# Side-chain substitutions in a minibinder for a phage tail terminator protein

The target, a phage tail terminator protein from Clostridioides, offers a site built largely of strands and loops, where hydrophobic side chains lie among hydroxyl groups and exposed backbone. A binder must cover the nonpolar surface while compensating the polar groups for the water they lose.

Target sequence: MYLKDIKEWLKETISDKNIAFYIGKIDANKEKVIGIYNKNSNNNTIAIGGLASTSTSTKAITILIHWDKNCDTTEKMSRCIYDLFNGQTVVINKVSAFFIMKNDEPVFLGTDENGIYEYVIDLDIIYER

Starting minibinder sequence: SKELKELEKELAGLRKILRGKQRIRMGYIMMYVKYEDLFQKAVAEGSSKETIDSNQGIADANAKIVLAWAQIIHPVQQKIRKAEKKIDALQ

Predicted starting complex, target first:
């Protein structure tokens, strides 16, 4: 499961041509931007022989929502995106996956230097290896 | 129109089917979360290999069931999307 697969799935699911999607970075000068990042987690604990005895894998990601200068519209969008993952089981590029949210809601970051409001959504993707 | 009413009836039926399937699947998600937490705790506490492997095995088994439900749910979701697009086109 690659970030590109998740990006393409999210792009198709939202189906809004005005949203720019990025992997590993964003263009912070633009509004309505979604960034998808690998979450570096040292919490990947594997028991001796445990990985060899399982058929599922976990990918930790962060979704950055870099939206607009309106706090209310940014919050509404962040909740909309959160709900696309929360409690959902999907097929991404022919691979079955489900999501475990790390927080009960999107995490507010305030504004960037351009006054654009931001939220992050942290989640695990569990998928067939 | 007659076509619109038929599509709305189809959509309502598909949504009922989806809710039923999602409810069953949610039970397996809850079991996965439970046993994944127990696995992580057992590793952190230095529990026996038997306990660690048992909890991880149960979590993995439930995750596989959830993933099998993705294949069952996906066609229903696609039919719903198609019906919704047809309704939008008629309005």
């Amino acid at each position: 499961m690659y970030l590109k697969d998740i990006k393409e799935w999210l792009k198709e699911t939202i189906s809004d041509k005005n949203i720019a999607f990025y992997i590993g970075k964003i263009d912070a000068n633009k509004e309505k931007v979604i960034g998808i990042y690998n979450k570096n987690s040292n919490n990947n604990t594997i028991a001796i022989g445990g990985l060899a005895s399982t058929s599922t894998s976990t990918k930790a990601i962060t979704i950055l929502i870099h939206w607009d200068k309106n706090c209310d519209t940014t919050e509404k969008m962040s909740r909309c995106i959160y709900d696309l993952f929360n409690g959902q089981t999907v097929v991404i590029n022919k691979v079955s996956a489900f999501f475990i949210m790390k927080n009960d809601e999107p995490v507010f970051l305030g504004t960037d230097e351009n006054g654009i409001y931001e939220y992050v959504i942290d989640l695990d993707i569990i998928y067939e290896r | 129109s007659k076509e619109l009413k038929e599509l709305e009836k189809e959509l309502a039926g598909l949504r009922k089917i989806l809710r039923g399937k999602q409810r069953i699947r949610m039970g397996y998600i809850m079991m996965y979360v439970k046993y994944e937490d127990l696995f992580q705790k057992a590793v952190a506490e230095g529990s026996s290999k038997e306990t660690i492997d048992s909890n991880q095995g149960i979590a993995d088994a439930n995750a596989k069931i959830v993933l099998a439900w993705a294949q069952i749910i996906h066609p229903v979701q696609q039919k719903i999307r198609k019906a919704e697009k047809k309704i939008d086109a008629l309005q």

The 91-residue binder meets the site with two helices. All structures and changes in binding described here come from computation, not experiment. Each mutant is compared with the baseline, the best design up to that point, and every substitution is in the binder.

## Tyr32Ala

Tyr32, on the first helix, rests against the target's Phe98, Ile100 and Ile126. With alanine here, the binder is predicted to bind far more weakly. No reliable pose emerges, but removing the ring probably leaves this hydrophobic patch uncovered.

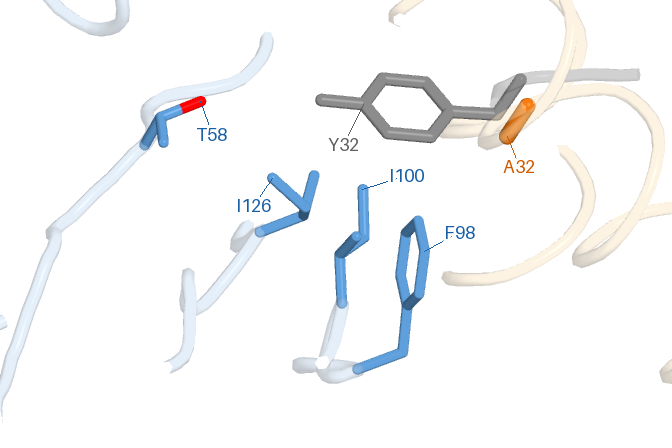
Tyr32Ala, with the old side chain in gray, the new in orange, and target Thr58, Phe98, Ile100 and Ile126 in blue. These views use one predicted model apiece and draw its polar contacts as dashes; some don't hold up in repeat predictions, and the text doesn't count them.

## Tyr32Trp

Tryptophan replaces the same tyrosine over target Phe98, Ile100 and Ile126. The mutant is predicted to bind more weakly. Its placement is uncertain, though the larger ring may fit poorly in the space tyrosine occupies.

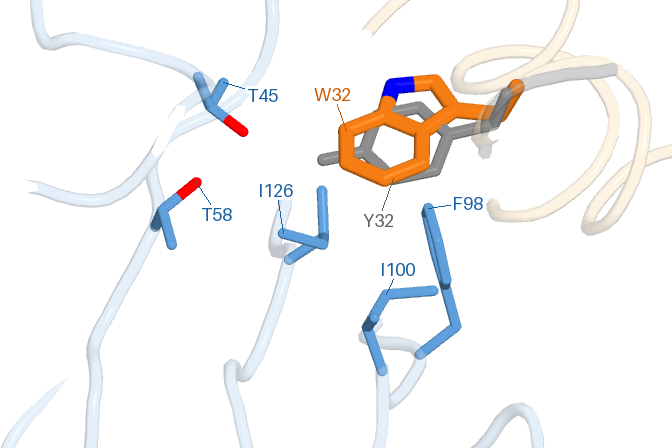
Tyr32Trp beside target Phe98, Ile100 and Ile126.

## Phe39Ser

Phe39, on the first helix, only grazes target Thr45 and Ala47. Weaker binding is predicted with serine, so the starting design remains the baseline. The mutant cannot be placed with confidence, and such marginal contacts do not explain the loss.

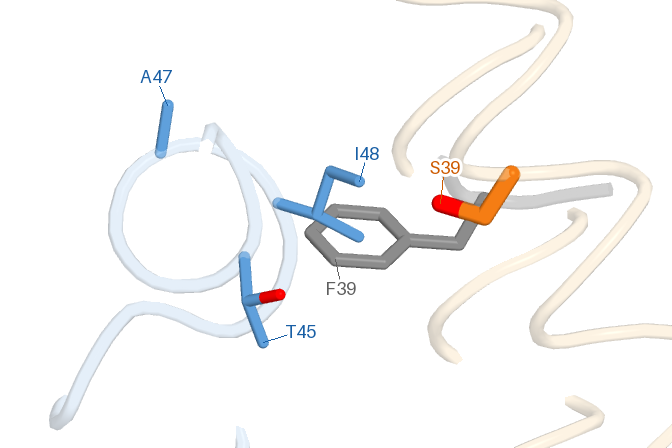
Phe39Ser near target Thr45, Ala47 and Ile48.

## Leu67Phe

On the second helix, Leu67 lies against target Ser96, Ala97, Phe98, Tyr127 and Glu128. The phenylalanine mutant is predicted to bind far more tightly and becomes the baseline.

The ring gives up target Ala97 but also reaches Thr56 and Ile126, and the residue's backbone hydrogen-bonds to target Ser96. A broad aromatic face probably fills this surface better than leucine does. Elsewhere, binder Gln22 gains a hydrogen bond to target Gln88, while binder Met26 and Ile29 meet target Gly87 and Phe98, respectively. Binder Tyr32 loses contact with target Ile100, and binder Asp60 loses its hydrogen bonds to target Thr56.

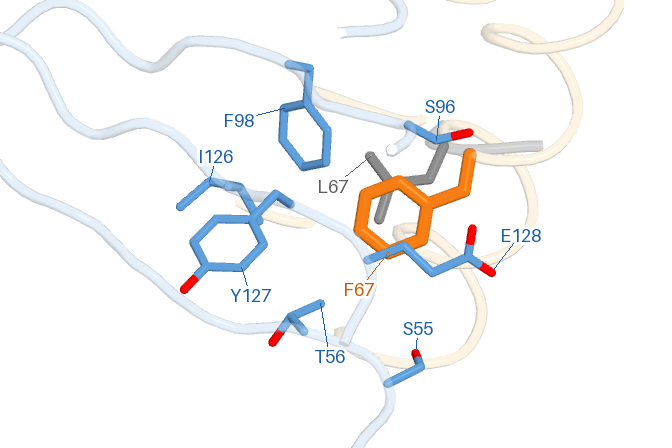
Leu67Phe among target Thr56, Ser96, Phe98, Ile126, Tyr127 and Glu128.

## Lys64Asn

Lys64, on the second helix, leans on the target's loop residue Ser55. With asparagine, the design is predicted to bind more weakly. The amide hydrogen-bonds to that serine, but an exposed bond competes with water and may not repay the lost packing.

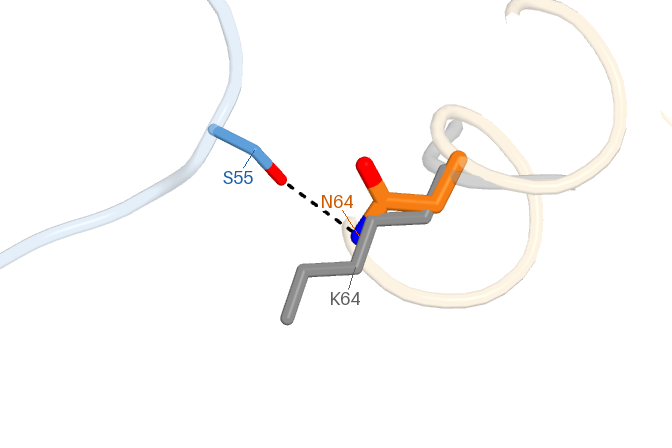
Lys64Asn beside target Ser55.

## Lys49Leu

Leucine replaces Lys49, a second-helix residue with no persistent target contact. Predicted binding is essentially unchanged. The leucine merely brushes target Ile48, probably burying little surface, while binder Asp53 and Gln56 lose their contacts with target Leu51.

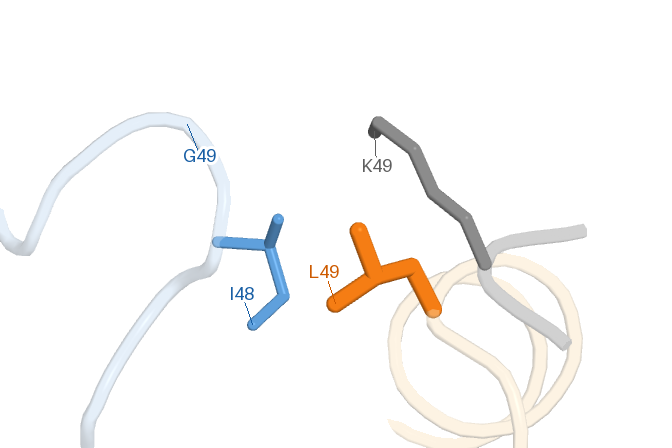
Lys49Leu near target Ile48 and Gly49.

## Ile29Val

Ile29, on the first helix, touches target Phe98. Shortened to valine, it gives a mutant predicted to bind about as tightly. Valine still reaches the ring, suggesting that the extra carbon is dispensable.

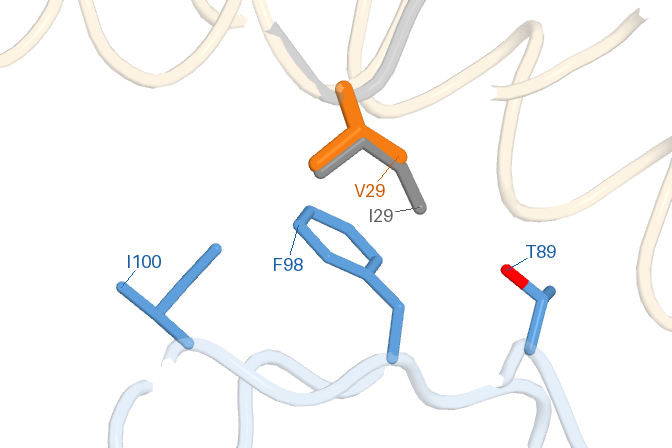
Ile29Val with target Thr89, Phe98 and Ile100.

## Arg25Asn

From the first helix, Arg25 hydrogen-bonds to the backbone of target Gly87 and to Thr89, against which it also packs. The asparagine mutant is predicted to bind more tightly, and the substitution joins Leu67Phe in the baseline. Asparagine keeps both kinds of contact with target Thr89 without the bond to Gly87. A short side chain may sacrifice less freedom of motion in holding the threonine.

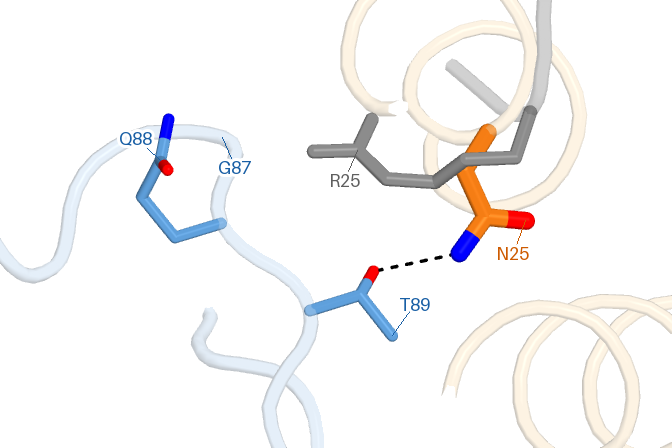
Arg25Asn alongside target Gly87, Gln88 and Thr89.

## Tyr32Trp with Asn25 and Phe67

In this baseline, Tyr32 contacts target Phe98, Ile100 and Ile126. With tryptophan in its place, the binder is predicted to bind far more weakly. The indole keeps target Phe98 and Ile126 but trades Ile100 for Ile48 and Thr56, and the binder shifts. Binder Val33 moves from target Ile100 to Ile48, while binder Asn25 and Asp53 lose their packing on target Thr89 and Leu51, respectively. The bulkier ring appears to gain room at the expense of the wider interface.

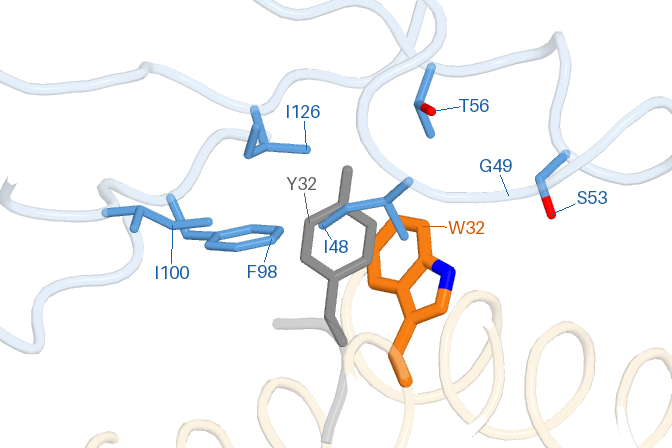
Tyr32Trp among target Ile48, Thr56, Phe98, Ile100 and Ile126.

## Arg81Met

Arg81, late in the second helix, scarcely reaches target Glu12 and Thr13. Methionine leaves predicted binding much as it was. It settles against target Glu12, and binder Phe39 meets target Gly50, but these peripheral contacts seem to add little.

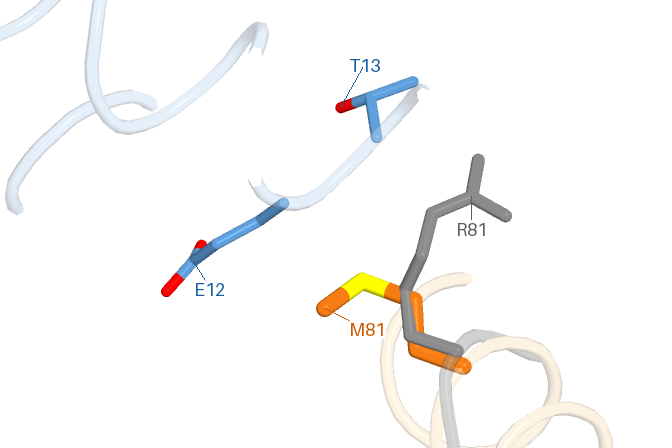
Arg81Met near target Glu12 and Thr13.

## Gln71Lys

Gln71, on the second helix, hydrogen-bonds to target Ser96. The lysine mutant is predicted to bind with similar strength. It forms a salt bridge with target Glu128 instead, plausibly an even exchange of polar interactions.

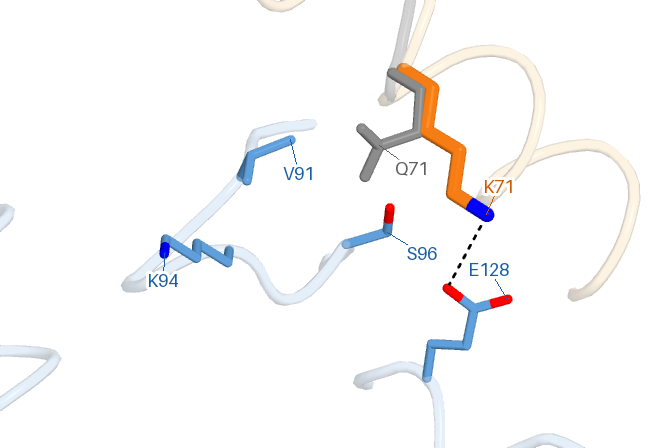
Gln71Lys with target Val91, Lys94, Ser96 and Glu128.

## Ile29Gln

Glutamine puts a polar side chain where Ile29 meets target Phe98. No appreciable change in binding is predicted. It keeps that contact and hydrogen-bonds to target Thr89, while binder Asn25 stops packing against the threonine. The gain and loss may cancel.

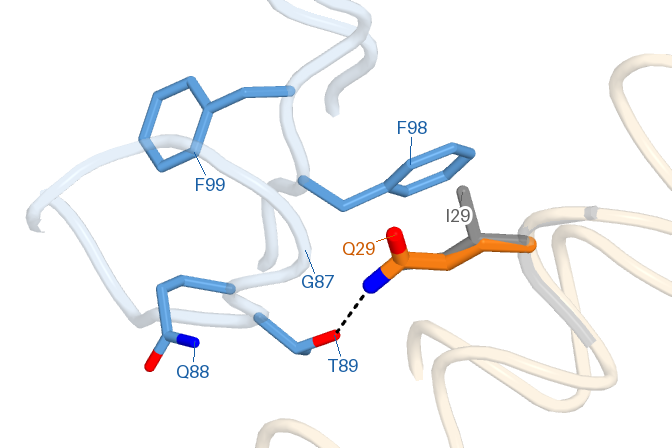
Ile29Gln beside target Thr89 and Phe98.

## Met26Arg

Met26, on the first helix, covers target Gly87. With arginine, predicted affinity stays about level. The contact persists, presumably because either long side chain can lie across the loop.

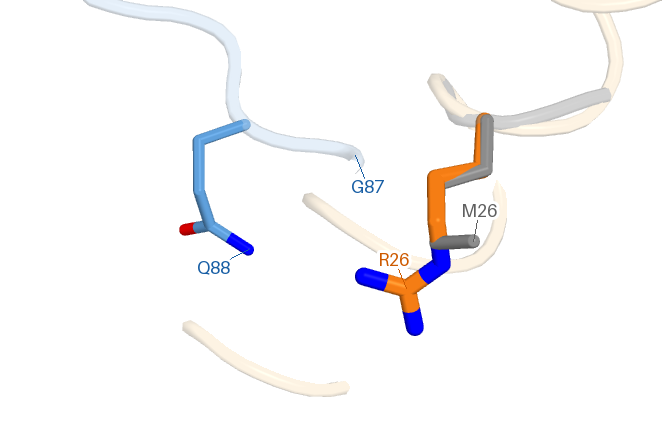
Met26Arg next to target Gly87 and Gln88.

## Val33Thr

Val33, on the first helix, abuts target Ile100. Threonine, similar in shape but bearing a hydroxyl, gives comparable predicted binding. It only skims the isoleucine, which suggests that this contact contributes little.

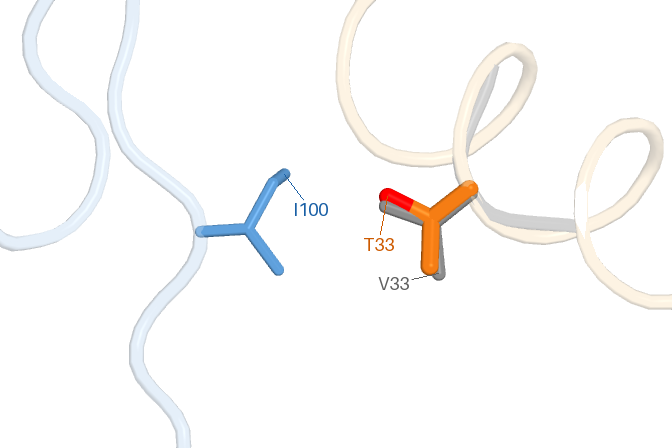
Val33Thr beside target Ile100.

## Val66Ile

On the second helix, Val66 sits against target Thr89 and Phe98. The isoleucine mutant is predicted to bind about equally well. Its partners are the same, so the added carbon probably buries little new surface.

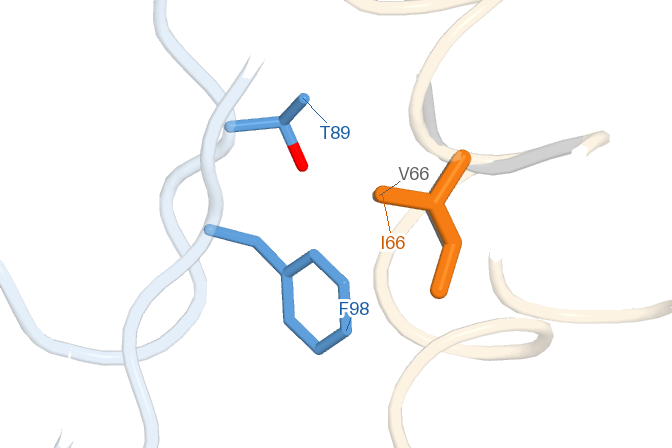
Val66Ile with target Thr89 and Phe98.

## Tyr32Val

Valine replaces the tyrosine spanning target Phe98, Ile100 and Ile126. This mutant is predicted to bind more weakly. Of those partners only Phe98 remains, and binder Asp53 and Gln56 also release target Leu51. Valine is hydrophobic but apparently too short to cover the patch.

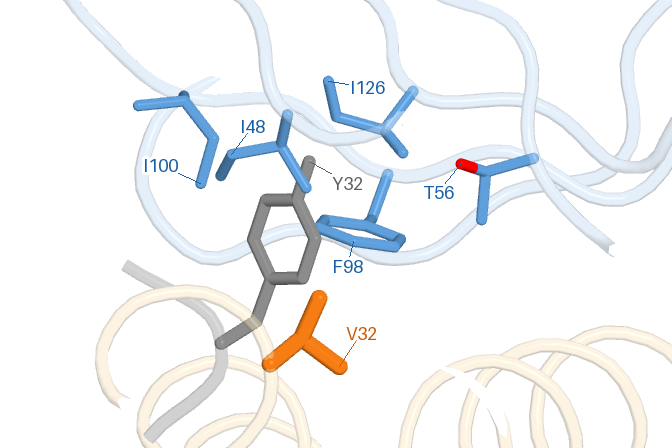
Tyr32Val near target Phe98, Ile100 and Ile126.

## Asn25Gln

Asn25 packs against and hydrogen-bonds to target Thr89, and glutamine lengthens it by one methylene. The binder is then predicted to bind more weakly, so asparagine stays. Glutamine keeps both interactions, but binder Gln22 loses its packing on target Gln88 and Thr89 and its bond to the latter's backbone. As with arginine, a longer side chain seems less suited here, in this case perhaps because it displaces a neighbor.

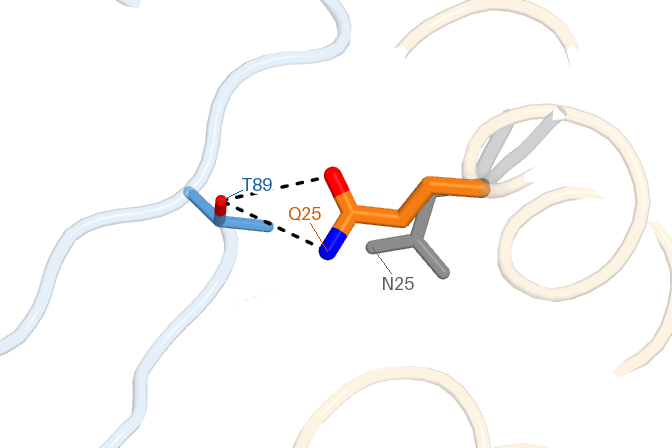
Asn25Gln beside target Thr89.

## The design with Arg25Asn and Leu67Phe

The best design carries only Arg25Asn and Leu67Phe. It is predicted to bind far more tightly than the start, and its interface is modelled with confidence.

Final sequence: SKELKELEKELAGLRKILRGKQRINMGYIMMYVKYEDLFQKAVAEGSSKETIDSNQGIADANAKIVFAWAQIIHPVQQKIRKAEKKIDALQ

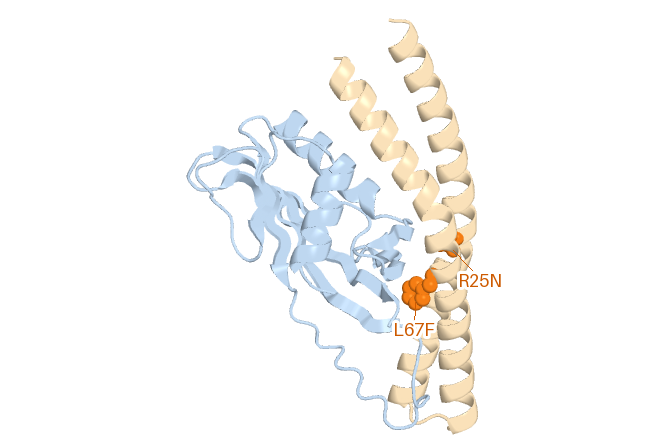
The whole final complex, with the target pale blue, the binder pale orange and the side chains that differ from the start as orange spheres.

## What the site asks of a binder

The predictions favor well-sized aromatic side chains over target Phe98 and Ile126: tyrosine at binder position 32 and phenylalanine at 67. Size appears to matter position by position, since phenylalanine outperforms leucine at 67, whereas alanine, valine and tryptophan all fall short at 32.

At the polar margin, they favor a short amide, binder Asn25, against target Thr89, where it leaves room for binder Gln22. Binder positions 26, 29, 33, 49, 66, 71 and 81 tolerate the substitutions tried, and even a new hydrogen bond or salt bridge there brings no clear predicted gain. The changes to avoid, on these predictions, are shrinking or enlarging binder Tyr32, lengthening Asn25, and replacing Phe39 with serine or Lys64 with asparagine.